Target, UPF0147 family protein from Candidatus Woesearchaeota archaeon: MIAKLQENINEILKALASLKEDESVPKNIRAKIEEIIVILNEDSDISGKVGKSLHTLDEVSEDLNIQPFIRTQIWNITSMLEKLNH

Starting binder, a nanobody numbered sequentially along its chain: QVQLQESGGGLVQAGGSLRLSCAASGRTDSNYIMGWFRQAPGKEREFVAAINGSGGRTNYADSVKGRFTISRDNAKNTVYLQMNSLKPEDTAVYYCAAGRILLRGSALSYWGQGTQVTVSS

Here is the predicted structure of the unmutated complex.
């Protein structure tokens, strides 16, 4: 259970890294992605890290000017994180 | 490990309709999103539409919103793109994509070979 949870977090980190490196992603969105990567790599309580990460992603998804392509990636990462709380 | 096969493309007159299908085979999970991209000659591949695993969330490019509808049938592992009110500018090769993230060149994304849609005036 704990090993599977960490494996799922590692999958999320890979997705975030891929998105961060994509040049089509605006700089402000990349900064938020880096914030989440830092949070998920902290040596701290997983539930707390997930909650902080979801809050940061919610800020990104409230951006009405975000490209639909980027929005799609963001809500899939959000969905992956939400499943860790169940 | 996921294979995608598009179908349903063809030649259609402006104002017409087409329905594209993309069947997925291999391992999928509930975190896989599916979507459609298109690429016209001499242009970059652009996003068209995406749908999440449950079908509850969809996103569309502004250029197709209101004319195209993405849907999925999870029993058949198939995603559909209903294209109405087609315009000559919709002419492109349409690619199906699936994965945890939909990025070109990413190992987290799988792509089909494409199906041609040609809209004549």
């Amino acid at each position: 259970m704990i090993a599977k949870l960490q494996e799922n977090i590692n999958e999320i980190l890979k997705a975030l890294a891929s998105l961060k490196e994509d040049e089509s992603v605006p700089k402000n969105i990349r900064a938020k992605i880096e914030e989440i990567i830092v949070i998920l790599n902290e040596d701290s309580d997983i539930s707390g890290k997930v909650g902080k990460s979801l809050h940061t992603l919610d800020e990104v998804s409230e951006d009405l000017n975000i490209q639909p392509f980027i929005r799609t990636q963001i809500w899939n990462i959000t969905s992956m994180l939400e499943k860790l709380n169940h | 490990q996921v294979q995608l096969q598009e179908s349903g493309g063809g030649l259609v007159q402006a104002g017409g309709s087409l329905r594209l299908s993309c069947a997925a085979s291999g391992r999928t999970d509930s975190n896989y999103i599916m979507g459609w991209f298109r690429q016209a000659p001499g242009k970059e591949r652009e996003f068209v539409a995406a749908i999440n695993g449950s079908g509850g969330r969809t996103n569309y490019a502004d250029s197709v919103k209101g004319r195209f509808t993405i849907s999925r049938d999870n029993a058949k592992n198939t995603v559909y793109l209903q294209m109405n009110s087609l315009k000559p500018e919709d002419t492109a090769v349409y690619y199906c994509a699936a994965g945890r993230i939909l990025l070109r060149g990413s190992a987290l994304s799988y792509w089909g070979q494409g199906t041609q849609v040609t809209v004549s005036s």

The structures and binding effects described here are all computed predictions; none has been measured.

## Trial 1: A50Y and L102F

Binding is evaluated computationally for A50Y and L102F, which together are predicted to hurt binding. The starting design stays the reference. In it, the binder's Ala50, in CDR2, packs on target Thr72, while Leu102, in CDR3, makes a backbone hydrogen bond to target Gln73. With both replacements the model finds no placement it trusts, so the new contacts cannot be read. One possible reason is size: Tyr is far bulkier than Ala and may not fit against Thr72.

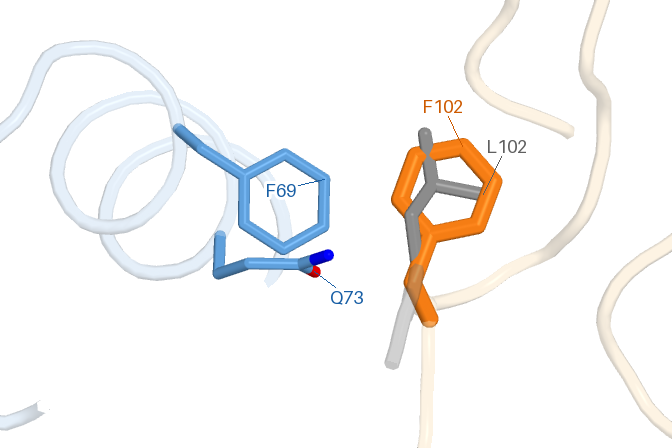
L102F in CDR3, with the old side chain in gray, the new one in orange, and target residues Phe69 and Gln73 in blue. Throughout, dashed lines are the polar contacts of just the one model drawn; only those that persist from model to model count as bonds in the text.

## Trial 2: I33V and R57I

According to the structural model, I33V and R57I decrease predicted binding to the target. The reference is unchanged. Binder Ile33, in CDR1, packs on target Asn76, and binder Arg57, in CDR2, lies against target Trp75. The altered pair gives no dependable pose. Val is slightly smaller than Ile and may fill the space beside Asn76 less well, but nothing here separates its effect from that of Ile57.

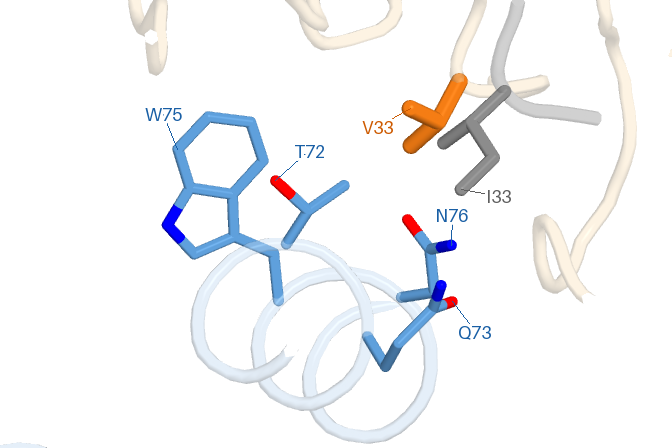
I33V in CDR1, near target residues Thr72, Gln73, Trp75 and Asn76.

## Trial 3: I101R and L103S

For this binder, I101R and L103S are predicted to hinder binding, and the reference stays in place. Both positions are in CDR3. Ile101 packs on target Ala15, Leu19 and Gln73; Leu103 packs on target Ser18, Leu19 and Phe69. The variant's position on the target is too uncertain to list its contacts. The likely trouble is polarity: a charged Arg and a small, polar Ser replace two greasy side chains that face a largely nonpolar patch.

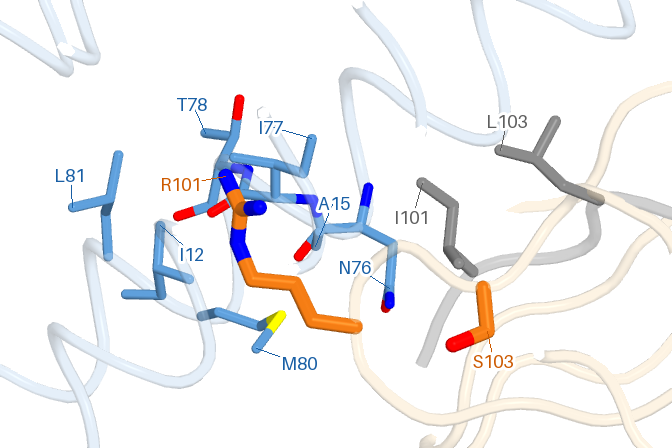
I101R and L103S, laid onto the earlier design's pose, near target residues including Ala15, Asn76, Ile77 and Met80.

## Trial 4: N31K, R100M and L108M

Predicted affinity class for N31K, R100M and L108M: essentially unaltered. The replacements are not carried forward. In the reference, CDR3 residue Arg100 forms a salt bridge with target Glu11 and packs on target Met80. Met100 packs on both and keeps the backbone hydrogen bond to target Asn76. In CDR1, Lys31 now makes the salt bridge with Glu11 and also keeps a backbone bond to Asn76, but loses Asn31's contacts with target Met80 and Lys83. Met108, in CDR3, adds target Lys14 to Leu108's packing on Ala15. The gains and losses may simply offset, since the charge pairing with Glu11 moves from one binder residue to another.

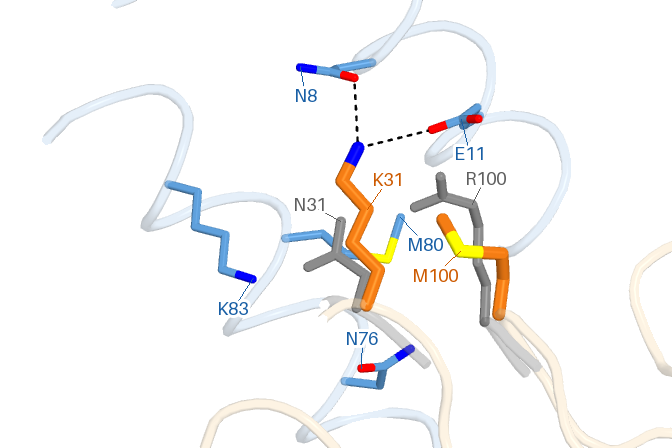
N31K and R100M, near target residues Asn8, Glu11, Asn76, Met80 and Lys83.

## Trial 5: S30Q and A50Q

Binding is evaluated in the model for S30Q and A50Q, which are predicted to hurt binding. The reference holds. Binder Ser30, in CDR1, hydrogen-bonds to target Lys83, and Ala50 packs on target Thr72. Neither contact can be followed into the variant, whose pose is unreliable. Gln, like the Tyr tried earlier at position 50, is much larger than Ala, so crowding is again a plausible cause, though S30Q may contribute.

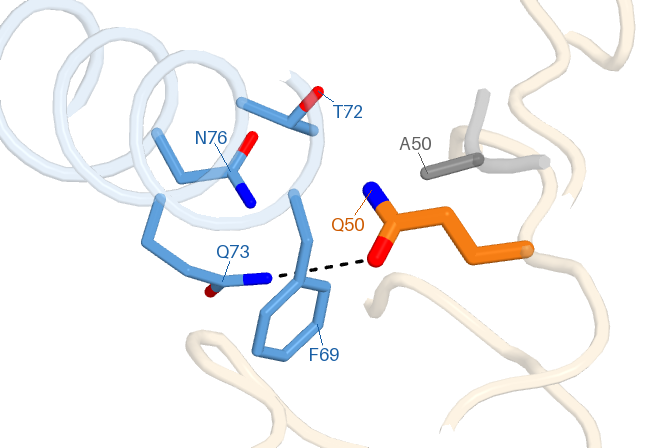
A50Q in CDR2, near target residues Phe69, Thr72, Gln73 and Asn76.

## Trial 6: S30K, N52S and G99E

According to the structural model, S30K, N52S and G99E decrease predicted binding to the target, so the reference does not change. Ser30 hydrogen-bonds to target Lys83, CDR2 residue Asn52 packs on target Trp75, and CDR3 residue Gly99 only grazes target Asn76. The model offers no trustworthy arrangement for the new side chains. Lys30 would put a positive charge near the positively charged Lys83, which may repel it; the separate effects of Ser52 and Glu99 remain unknown.

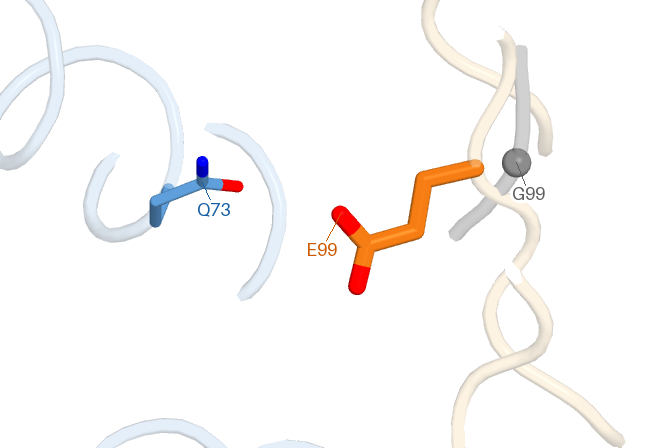
G99E in CDR3, laid onto the earlier design's pose, near target residue Gln73.

## Trial 7: R57V and R100I

For this binder, R57V and R100I are predicted to help binding, and both enter the new reference. Val57 still packs on target Trp75, as Arg57 did. Ile100 gives up Arg100's salt bridge with target Glu11 but packs on Glu11 and Met80, and its backbone hydrogen bond to Asn76 survives. Nearby, binder Ile101 loses its packing on target Gln73. A nonpolar side chain may suit Met80 well enough to outweigh the lost charge pairing, although the two replacements are not tested apart.

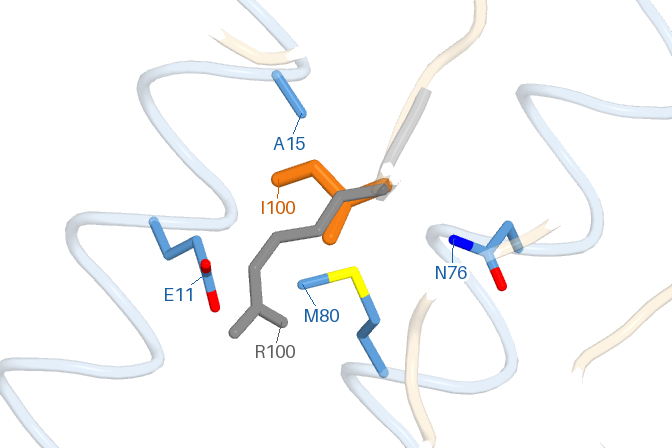
R100I in CDR3, near target residues Glu11, Ala15, Asn76 and Met80.

## Trial 8: N59T, I101F and L102V

Expected affinity class for N59T, I101F and L102V: badly compromised. The reference is kept. There, CDR2 residue Asn59 hydrogen-bonds to target Thr72, Ile101 packs on target Ala15, and Leu102 holds target Gln73 through its backbone. No confident arrangement emerges for the variant. Phe101 is bulkier than Ile and may fit poorly beside Ala15, but the three changes cannot be untangled.

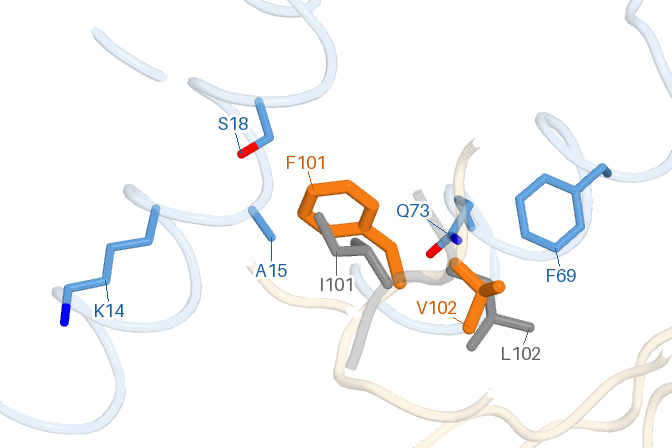
I101F and L102V in CDR3, near target residues Lys14, Ala15, Ser18, Phe69 and Gln73.

## Trial 9: N52W, V57I and S106T

Binding is evaluated computationally for N52W, V57I and S106T, which are predicted to hurt binding. None is kept. Trp52 reaches target Thr72, Trp75 and Asn76, where Asn52 packs on Trp75 alone. Ile57, however, loses Val57's steady contact with Trp75, and Thr106, in CDR3, stays as marginal to target Ser18 as Ser106 was. Elsewhere, binder Ile33 gains Thr72, Asn59 gains Pro68 and Ile101 gains Gln73, while Ala50 loses Thr72. The bulk of Trp52 may displace its neighbors, but these contacts alone do not explain the decline.

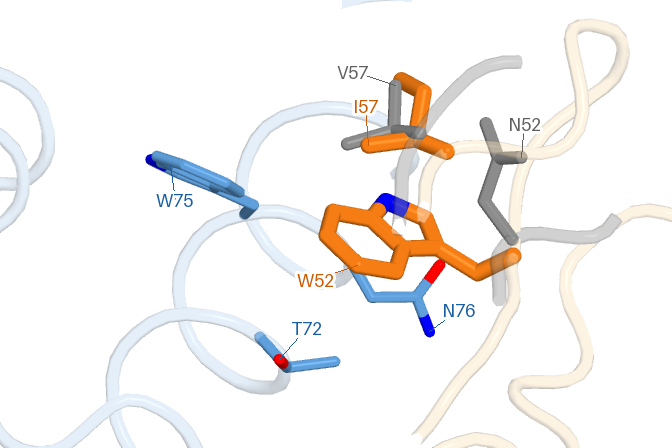
N52W and V57I in CDR2, near target residues Thr72, Trp75 and Asn76.

## Trial 10: N52L, G53L and A107S

According to the structural model, N52L, G53L and A107S increase predicted binding to the target. All three join the reference. Leu52 packs on target Trp75 and Asn76, one residue more than Asn52 reached. Leu53, also in CDR2, and Ser107, in CDR3, have no steady target contact, nor did the residues they replace. Binder Ile33 gains packing on target Thr72 as Ala50 loses it. Nonpolar Leu52 probably suits the broad, greasy face of Trp75, though it cannot claim sole credit.

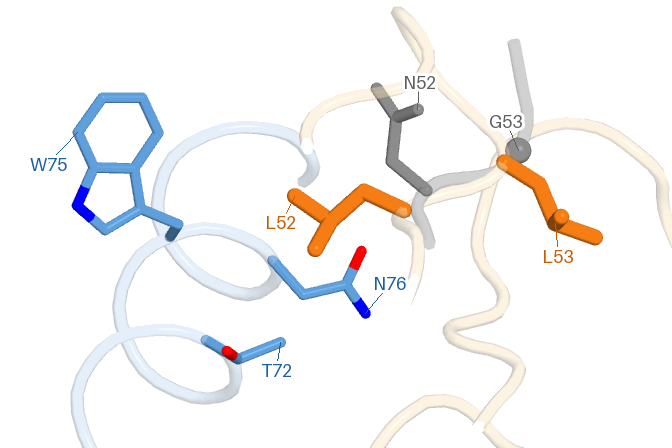
N52L and G53L in CDR2, near target residues Thr72, Trp75 and Asn76.

## Trial 11: T28I and G105S

For this binder, T28I and G105S are predicted to help binding, and both are carried forward. Position 28, in CDR1, and position 105, in CDR3, have no steady target contact before or after. The visible change is next door: binder Ser106 now hydrogen-bonds to target Ser18. That polar pairing may contribute, but the contacts do not show how either replacement brings it about.

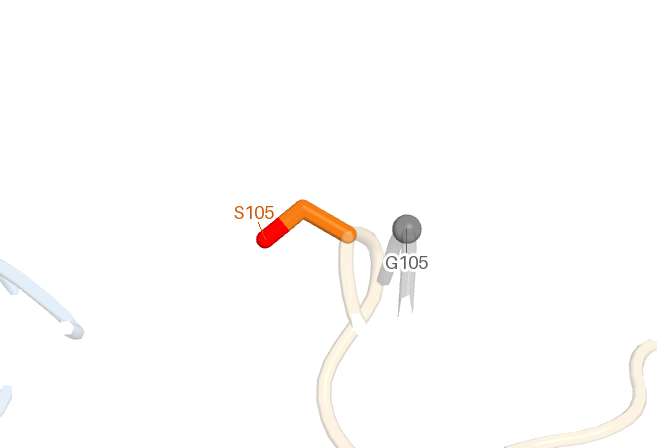
G105S in CDR3, with no target residue close enough to be drawn.

## Trial 12: N31K, I100E and L103A

Predicted affinity class for N31K, I100E and L103A: severely compromised. The reference is retained. In it, Asn31 makes a backbone hydrogen bond to target Asn76 and packs on Met80. Ile100 packs on target Glu11, Ala15 and Met80 and also bonds to Asn76 through its backbone. Leu103 covers target Ser18, Leu19, Asp22 and Phe69. The variant's own contacts are too uncertain to describe. Glu100 would face Glu11 with the same negative charge, a likely source of repulsion, while Ala103 offers less side chain for packing.

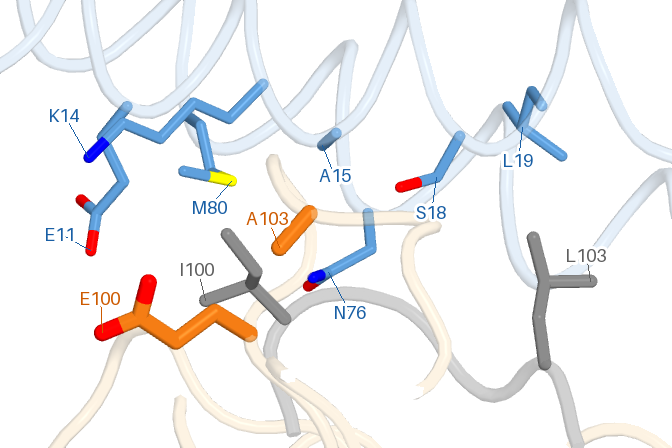
I100E and L103A, laid onto the earlier design's pose, near target residues including Glu11, Ala15, Leu19 and Met80.

## Trial 13: L52Q, I100F and R104P

Binding is evaluated in the model for L52Q, I100F and R104P, which are predicted to hurt binding badly. The reference remains. Gln52 still packs on target Trp75 and gains a hydrogen bond to Ser79, but loses Asn76. Phe100 keeps target Glu11, Met80 and the backbone bond to Asn76, but loses Ala15. Pro104, in CDR3, touches nothing steadily, like Arg104 before it. Elsewhere, binder Asn31 loses Met80 and Ile33 loses Gln73, while binder Asp29 no longer sits near the like-charged Glu11. Polar Gln may suit Trp75 less than Leu does, yet the listed losses look too modest to explain so large a drop.

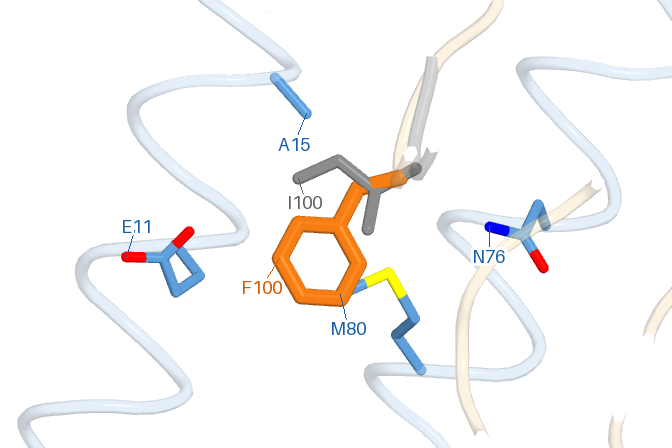
I100F in CDR3, near target residues Glu11, Ala15, Asn76 and Met80.

## Trial 14: L52N and L108I

According to the structural model, L52N and L108I sharply decrease predicted binding to the target. Neither is kept. L52N restores the starting residue where Leu52 packs on target Trp75 and Asn76; L108I alters a CDR3 side chain that packs on target Lys14 and Ala15. The pose is not reliable enough to show what replaces these contacts. Asn is smaller and more polar than Leu, so it may cover Trp75 less well, but Ile108 could share the blame.

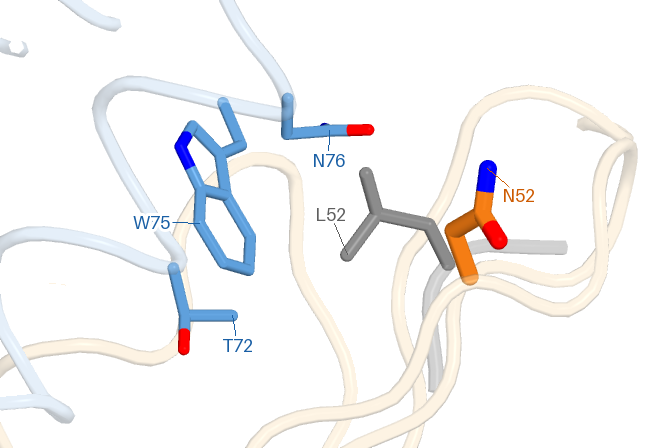
L52N in CDR2, laid onto the earlier design's pose, near target residues Thr72, Trp75 and Asn76.

## Trial 15: A50H, L52Q and N59E

For this binder, A50H, L52Q and N59E are predicted to hinder binding strongly, leaving the reference as it was. All three sit in CDR2. Ala50 lies at the edge of contact with target Thr72, and Leu52 packs on Trp75 and Asn76. Asn59 does more: it hydrogen-bonds to Thr72 and to the backbone of Pro68, and packs on Pro68 and Trp75. None of this can be traced with confidence in the variant. Glu59 swaps a neutral amide for a negative charge and may not preserve both hydrogen bonds; the larger His50 and polar Gln52 may add to the harm.

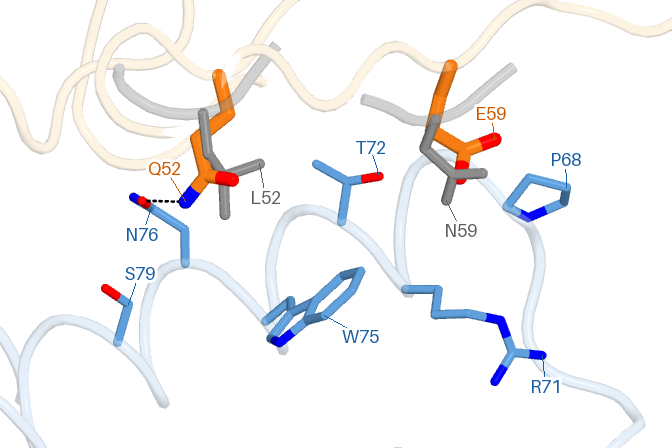
L52Q and N59E in CDR2, near target residues including Pro68, Thr72, Trp75 and Ser79.

## Trial 16: V57R, R104G and L108P

Expected affinity class for V57R, R104G and L108P: improved. All three enter the reference. Arg57, the starting residue restored, packs on target Trp75 just as Val57 did. Gly104 gains a backbone hydrogen bond to target Asp22, while Pro108 gives up Leu108's packing on Lys14 and Ala15. Around them, Ile101 gains target Ile77, Leu102 gains Phe69, and Ser105 gains a backbone bond to Glu21. In exchange, Ile100 loses Ala15, and Leu103 loses Ser18 and Leu19. With no side chain, Gly104 may let the loop sit closer to Asp22, though the gain belongs to the trio.

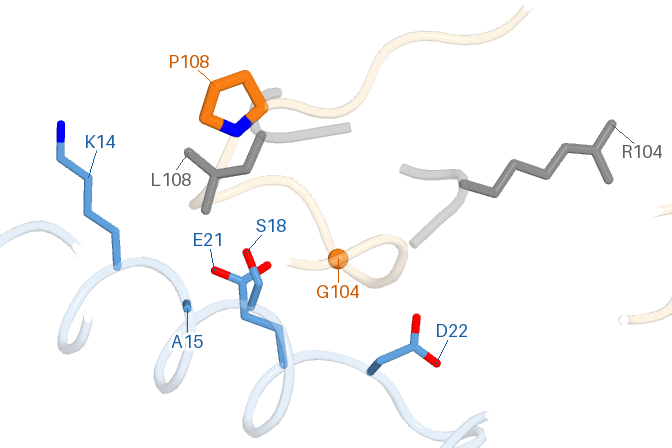
R104G and L108P in CDR3, near target residues Lys14, Ala15, Ser18, Glu21 and Asp22.

## The best design

The reference after trial 16 is the best design overall, and is predicted to bind far better than the starting one.

Best design: QVQLQESGGGLVQAGGSLRLSCAASGRIDSNYIMGWFRQAPGKEREFVAAILLSGGRTNYADSVKGRFTISRDNAKNTVYLQMNSLKPEDTAVYYCAAGIILLGSSSPSYWGQGTQVTVSS

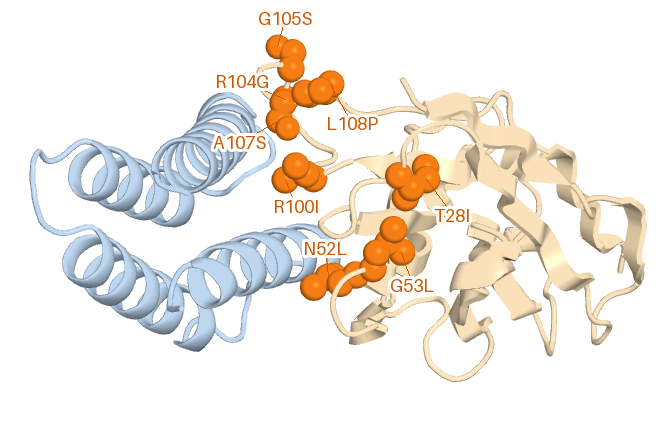
The whole complex, with the target in pale blue, the binder in pale orange, and side chains that differ from the start as orange spheres.

## What this target wants from a binder

The predictions favor a nonpolar center with hydrogen bonds around it. Most replacements were tested in company, so these lessons are tendencies, not isolated effects.

In CDR3, position 100 favors a medium-sized nonpolar side chain beside target Met80 and Glu11. Ile appears in an improved design and Met in a neutral one, while Glu and Phe appear in much weaker ones. Keep Ile101, Leu102 and Leu103, which together cover target Ala15, Leu19, Phe69 and Ile77; every substitute tried at these positions, whether polar, smaller or bulkier, belongs to a losing set.

In CDR2, Leu52 is the favored partner for target Trp75 and Asn76, ahead of Asn, Gln, Ser and Trp. Position 50 should stay small, since Tyr, Gln and His all accompany losses. Asn59 is worth keeping for its hydrogen bonds to Thr72 and Pro68. Position 57 accepts Arg or Val against Trp75, but Ile appears only in weaker designs.

In CDR1, Ile33 is the safer choice over Val. Lys31 remains unresolved, being neutral in one set and part of a large loss in another.

From Gly104 to Ser107, small residues accompany hydrogen bonds to target Ser18, Glu21 and Asp22, whereas Pro104 belongs to a failing set. Packing from position 108 seems dispensable, because binding is predicted to improve even as Pro108 gives it up.

Above all, avoid negative charge near target Glu11, positive charge near Lys83, polar side chains in the nonpolar center, and bulk at position 50.